# Shaping a minibinder for an IclR-type helix-turn-helix protein

The target is a protein from Actinomycetota that contains an IclR-type helix-turn-helix domain. Its binding site is a patch of helices and loops, rich in glycine, alanine and other nonpolar residues, with serines and positive charges nearby.

The target sequence, which may be one domain of the protein: MDISAERRYAEEAGVVLAGMGMPLAYGKLLGWLLICTPAAQSGAELSTALGLSKGSVSAGLRTLESSGLVRRVAMPGRRGSFYEMTPDAMTQAAGSEKFTLFRELMDRGLEVIGGEQAPGADRLRTTRDFYAFIEAEMPKLIDRFRTEQRGRSDG

The starting design, an 89-residue minibinder: MSEREIAAEYLKKLIKILENSNGDDSVLLDVAEELLKIADEFKDSDDEDLKEFVKSAKALAKYIASSGSPNRFKNMKFLLKFYVEVLED

In silico complex, binder last:
Amino acid sequence: MDISAERRYAEEAGVVLAGMGMPLAYGKLLGWLLICTPAAQSGAELSTALGLSKGSVSAGLRTLESSGLVRRVAMPGRRGSFYEMTPDAMTQAAGSEKFTLFRELMDRGLEVIGGEQAPGADRLRTTRDFYAFIEAEMPKLIDRFRTEQRGRSDG
Amino acid sequence: MSEREIAAEYLKKLIKILENSNGDDSVLLDVAEELLKIADEFKDSDDEDLKEFVKSAKALAKYIASSGSPNRFKNMKFLLKFYVEVLED
Repeated sequence: MDISAERRYAEEAGVVLAGMGMPLAYGKLLGWLLICTPAAQSGAELSTALGLSKGSVSAGLRTLESSGLVRRVAMPGRRGSFYEMTPDAMTQAAGSEKFTLFRELMDRGLEVIGGEQAPGADRLRTTRDFYAFIEAEMPKLIDRFRTEQRGRSDG
Repeated sequence: MSEREIAAEYLKKLIKILENSNGDDSVLLDVAEELLKIADEFKDSDDEDLKEFVKSAKALAKYIASSGSPNRFKNMKFLLKFYVEVLED
């Protein structure tokens, strides 16, 4: 079997994201879309490139699209759906809902023990405050990054 | 029933167990153990989707056992539902 460097990279991305609890096919799709040429790929092209079933591609693209990492794009003169990495996908992933979910988990823990002033609440408040801080600050950091990127393009 | 249908039925049972819980750690660990048994049953399959499932299941079980992440319940449900959809397609 002849395996290209691009396909090996997609396999590696699959393993990395699987270590974070994601399905292997999801990570393979993300890895391929990071490096593929042309940037927009159809489901059939992804299936062929990665040796994934149409079902795996469809399920993975649906999830990647709903998380904002991948977007549908129109290809003039071509029928069907095409997908590419969302511009700034990695900065969008950095501002992801996981920090919100962690903060919410801490909030629910505080409810269980009787509120902000309950005995033993300090560790929950501290952890909640950290994620709340990141949640509030990450958009500002991303905006600053984008502004700096735009400045470079203008120059 | 095909291998894919049998596997999908096993995964649906695990999803039901998770949905009847609130992400309790003992339930997550029990489901992870059952997931590994299912993966072992299909480890020699020639079906490409089942091969991917087996690899993903092993990685997820390791993640569940080694991680303190609050996302473990969400990720378990996601992987199970992902492969039910794939295997039933």

The binder's third helix runs from the target's Ser53 past Leu24 to Met20, while its fourth lies across the target's Pro23 and Ala59. All structures and shifts in binding described here are computed, and none has been checked by experiment. Each mutant is made from the best design so far and compared with it.

## The fourth helix and its neighbours

The first mutant has alanine in place of Pro70 and methionine in place of Phe82. Predicted binding is greatly reduced. Pro70 has no steady target contact, whereas Phe82 rests on the target's Pro23, Ala25, Ala59 and Gly60. Flexible methionine may cover these small residues less well than a flat ring, though the mutant cannot be placed reliably and losing proline could also loosen the binder's loop.

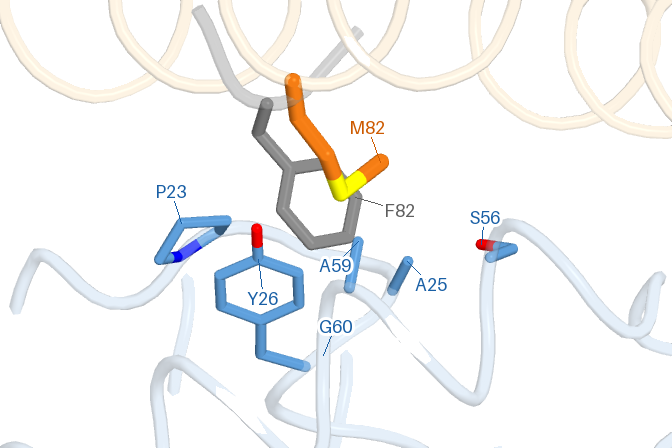
Methionine (new, orange) in place of Phe82 (old, gray), with target residues including Pro23, Ala25, Ala59 and Gly60 in blue. Only one of the repeated predictions is pictured each time, with dashes for its possible hydrogen bonds; the description keeps to bonds found in a majority of the models.

With glutamate in place of Tyr63 and aspartate in place of Phe78, the design is predicted to bind far worse. Tyr63 normally covers the target's Met20 and Gly21, and Phe78 its Met22, Pro23 and Thr63. No convincing complex forms in the model, plausibly because burying acids against this largely nonpolar surface is costly.

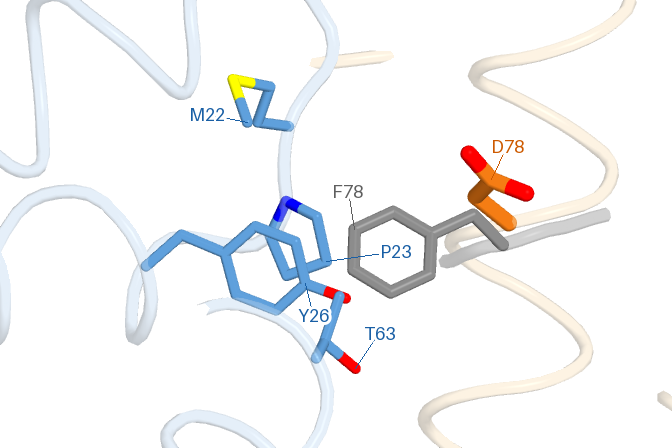
Aspartate in place of Phe78, beside the target's Met22, Pro23, Tyr26 and Thr63.

Glutamine in place of Glu52, together with isoleucine in place of Asn75, is predicted to be very damaging. Glu52 forms a salt bridge with the target's Lys28, and Asn75 hydrogen-bonds to the backbone of its Met20. The new arrangement is uncertain, but glutamine lacks the charge and isoleucine's side chain cannot hydrogen-bond, so either loss could matter.

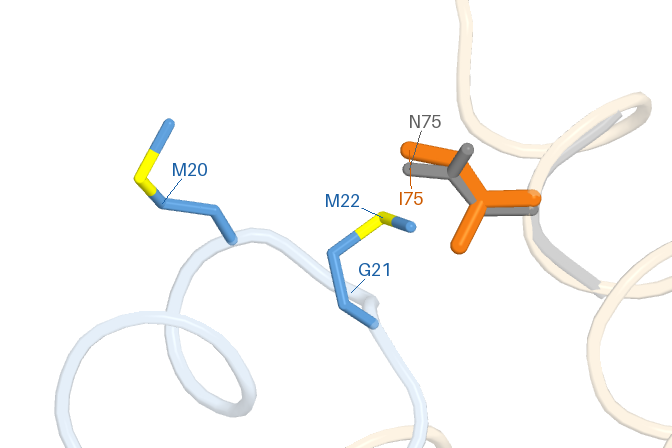
Isoleucine in place of Asn75, overlaid on the earlier pose near the target's Met20, Gly21 and Met22.

Next come glutamine in place of Phe82 and serine in place of Asp89. The modelled interface deteriorates sharply, leaving no dependable pose. Asp89 only grazes the target's Gly55, so the likelier cause is trading the ring on the target's Pro23 for a polar amide.

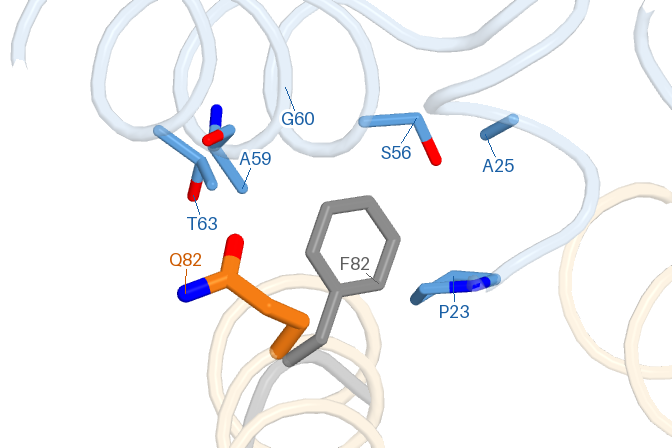
Glutamine in place of Phe82, overlaid on the earlier pose by the target's Pro23, Ala25 and Ala59.

## The salt bridges and the serine edge

A mutant with glutamine in place of Glu52 and leucine in place of Val86 is predicted to bind much worse. Its contacts are unresolved. It gives up the charge facing the target's Lys28, and leucine may crowd the spot where Val86 brushes the target's Ser53, Gly55, Ser56 and Ala59.

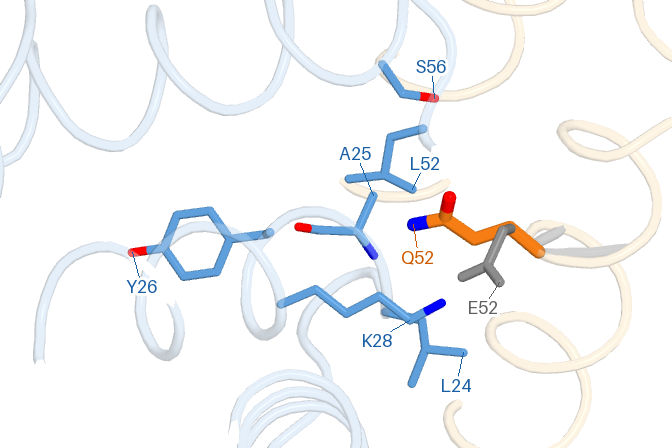
Glutamine in place of Glu52, overlaid on the earlier pose near the target's Leu24, Lys28 and Leu52.

Serine in place of Pro70 and alanine in place of Glu85 reduce predicted binding steeply. Glu85 leans on the target's Ala59 and pairs with its Arg62, a salt bridge alanine cannot make. That may explain the result, but there is no trustworthy pose, and the loop change could contribute.

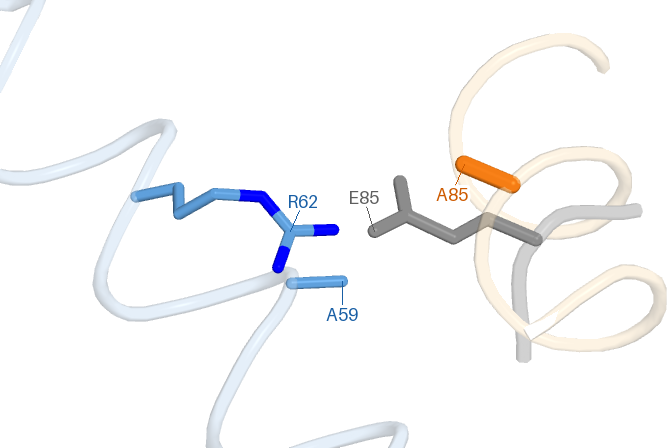
Alanine in place of Glu85, opposite the target's Ala59 and Arg62.

With asparagine in place of Gly23 and leucine in place of Glu48, predicted binding is improved. Binder position 23 has no steady target contact before or after. Glu48 has none either, but Leu48 settles against the target's Leu52 and Ser53, suggesting that the gain comes from added nonpolar contact. Both changes are carried forward.

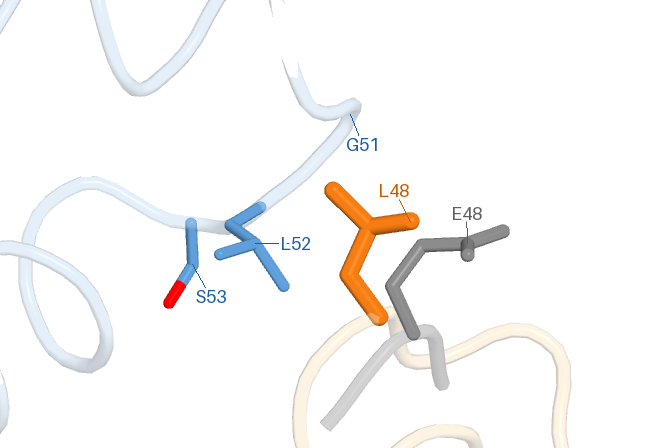
Leucine in place of Glu48, beside the target's Gly51, Leu52 and Ser53.

## Along the target's two loops

Tryptophan in place of Tyr63 and methionine in place of Phe82 are predicted to be highly damaging together. The original rings lie on the target's loop region, Tyr63 at Met20 and Gly21, and Phe82 at Pro23. The new contacts are unknown, but this second setback involving methionine at 82 hints that the ring there matters.

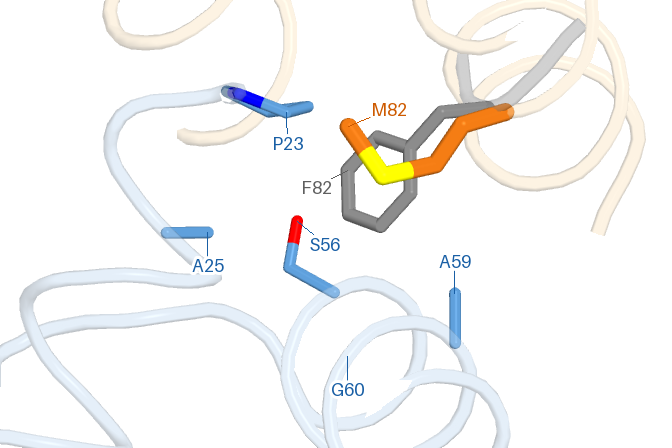
Methionine in place of Phe82, overlaid on the earlier pose by the target's Pro23, Ala59 and Gly60.

Another mutant puts phenylalanine in place of Leu48 and tyrosine in place of each of Leu60, Phe78 and Phe82. Predicted binding falls heavily, and no clear docking emerges. All the replaced residues touch the target, Leu60 at its Gly21. The larger side chains may not fit, or their hydroxyls may be buried without partners.

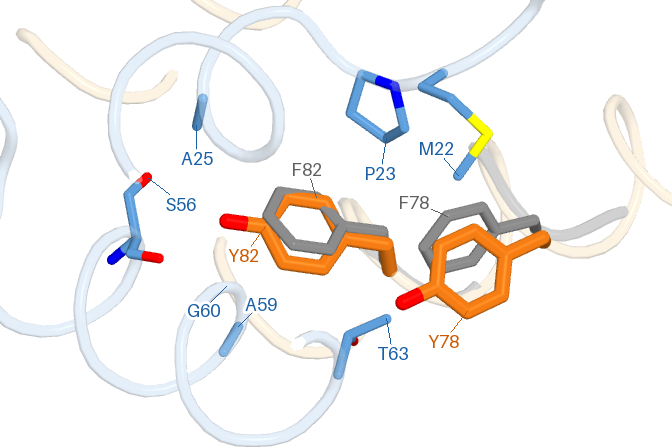
Tyrosines in place of Phe78 and Phe82, overlaid on the earlier pose near the target's Met22, Pro23, Ala59 and Thr63.

Tyrosine in place of Glu52 and proline in place of Lys74 leave predicted binding essentially unchanged. Tyr52 exchanges the salt bridge to the target's Lys28 for a hydrogen bond, keeps contact with its Leu52 and adds its Leu24. The extra packing may offset the lost charge. Position 74 makes no steady contact either way, and neither change is kept.

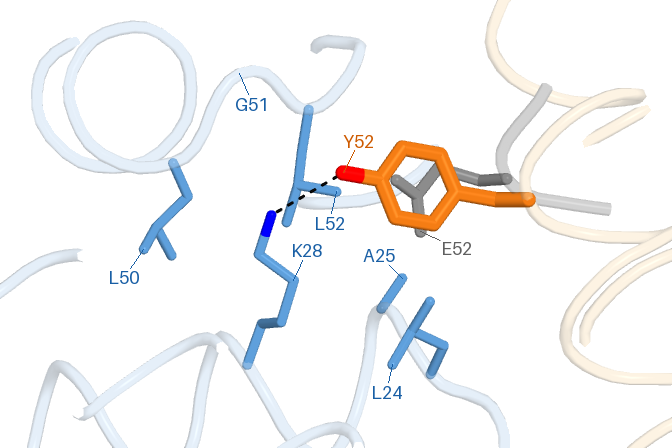
Tyrosine in place of Glu52, among the target's Leu24, Lys28 and Leu52.

Given threonine in place of Leu60 and histidine in place of Phe82, the modelled interface deteriorates severely. The old side chains cover the target's Gly21 and Pro23, respectively, and the new ones cannot be located with confidence. Histidine retains a ring, but perhaps one too small and polar for this patch.

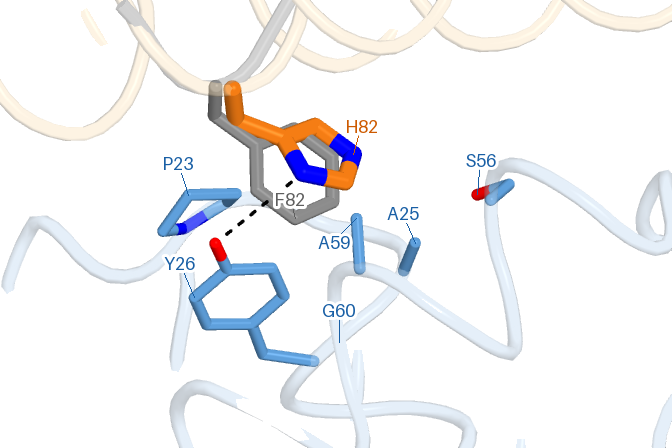
Histidine in place of Phe82, near the target's Pro23, Ala25, Ala59 and Gly60.

Glutamate in place of Leu48, paired with tryptophan in place of Tyr63, is predicted to bind far worse. Trp63 keeps the contacts with the target's Met20 and Gly21 and adds packing and a backbone hydrogen bond at its Gly19. Glu48, however, loses hold of the target's Leu52 and Ser53. That loss may dominate, though tryptophan could carry a cost that its contacts do not reveal.

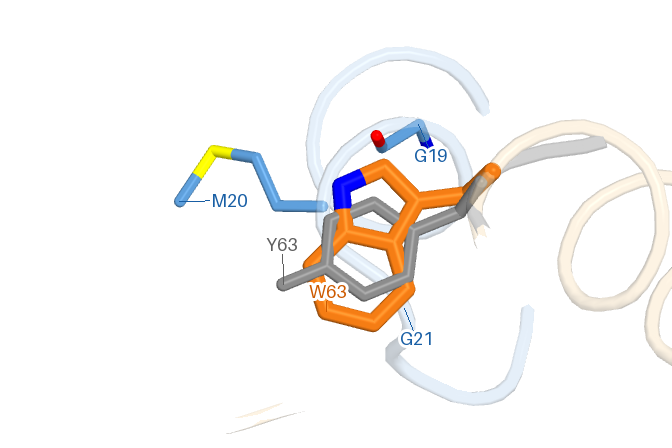
Tryptophan in place of Tyr63 by the target's Gly19, Met20 and Gly21, with the old binder overlaid on the new pose.

With isoleucine in place of Phe82 and arginine in place of Glu85, predicted binding is drastically reduced. No reliable structure results, but both changes are suspects. A branched chain replaces the flat ring on the target's Pro23, and a positive charge replaces the salt-bridge partner of its Arg62, inviting repulsion.

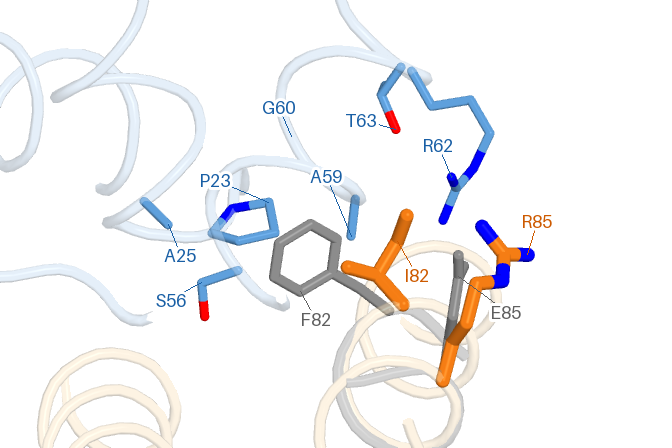
Isoleucine in place of Phe82 and arginine in place of Glu85, overlaid on the earlier pose near the target's Pro23, Ala59 and Arg62.

## The rim and the third helix

The next mutant has lysine in place of Tyr10, phenylalanine in place of Asn71, glutamate in place of Lys74 and serine in place of Asp89. The combination is predicted to be advantageous. Asn71 skims the target's Leu101, while Phe71 has no steady contact in this model, nor do positions 10 and 74. Position 89 still grazes the target's Gly55. The binder's Glu85 regains its packing on the target's Ala59, but the contacts do not really explain the gain. All four changes are kept.

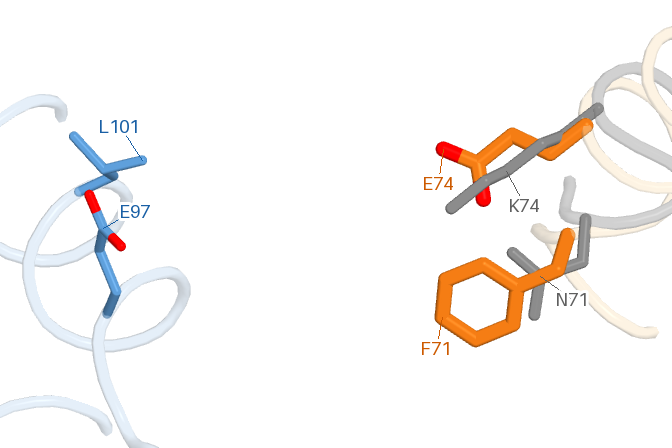
Phenylalanine in place of Asn71 and glutamate in place of Lys74, with the target's Glu97 and Leu101.

With isoleucine in place of Lys55 and alanine in place of Leu60, the modelled interface improves. Ile55 meets the target's Leu24 as lysine did, but without a charge. Ala60 gives up the target's Gly21 and only brushes its Ala18. Elsewhere, the binder's Glu52 and Tyr63 reach the target's Leu24 and Gly19, respectively, and Asn75 recovers its hydrogen bond to the target's Met20 backbone. The pair may let the helix sit closer, and both are carried forward.

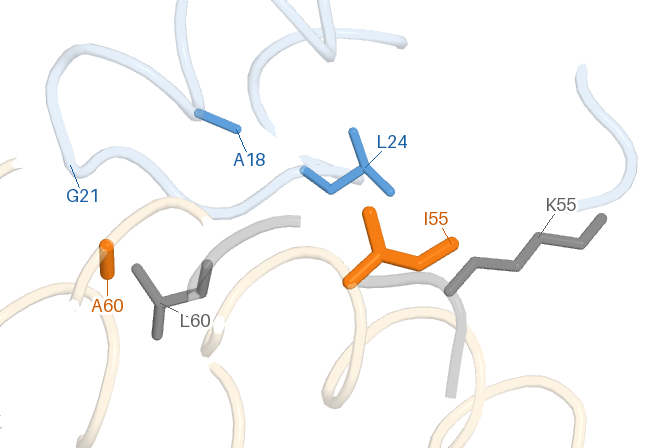
Isoleucine in place of Lys55 and alanine in place of Leu60, beside the target's Ala18, Gly21 and Leu24.

Isoleucine in place of Ala59 and tyrosine in place of Val86 greatly reduce predicted binding. The binder's Ala59 sits against the target's Ala18, and Val86 now rests on the target's Ser56. The mutant finds no credible fit, possibly because one or both spots lack room for a larger side chain.

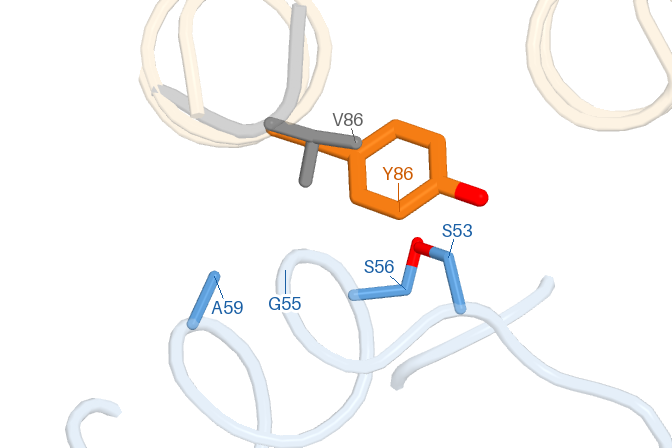
Tyrosine in place of Val86, overlaid on the earlier pose near the target's Ser53, Gly55, Ser56 and Ala59.

## The whole interface

The best design overall carries Lys10, Asn23, Leu48, Ile55, Ala60, Phe71, Glu74 and Ser89. It is predicted to bind far better than the starting design, with a confidently modelled interface. In this model the binder's Pro70 and Phe71 also lie against the target's Phe102, and Tyr83 against its Pro23.

The final sequence: MSEREIAAEKLKKLIKILENSNNDDSVLLDVAEELLKIADEFKDSDDLDLKEFVISAKAAAKYIASSGSPFRFENMKFLLKFYVEVLES

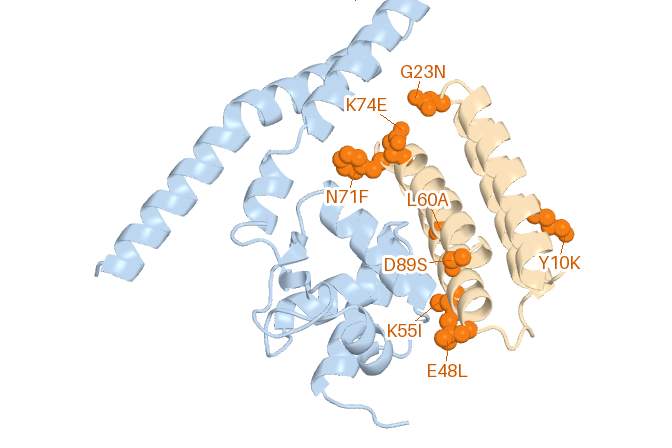
The final complex, with the target pale blue, the binder pale orange and side chains that differ from the start as orange spheres.

The predictions favor a nonpolar fourth-helix face around the target's Pro23, built on Phe78, Leu79 and Phe82. Every mutant replacing Phe82 fares far worse, though each carries other changes too. On the third helix, they favor nonpolar residues at 48 and 55, facing the target's Leu52 and Leu24, small ones at 59 and 60, and Tyr63 over the target's glycines.

The favored polar contacts join the binder's Asp49 to the target's Ser53 and Ser56, the binder's Ser56 and Asn75 to the target's backbone, and Glu52 and Glu85 to the target's Lys28 and Arg62. Tyrosine also appears tolerated at 52. The predictions argue against charged or polar replacements for the central phenylalanines, losing the acid at 85, and added bulk at binder positions 59 and 86.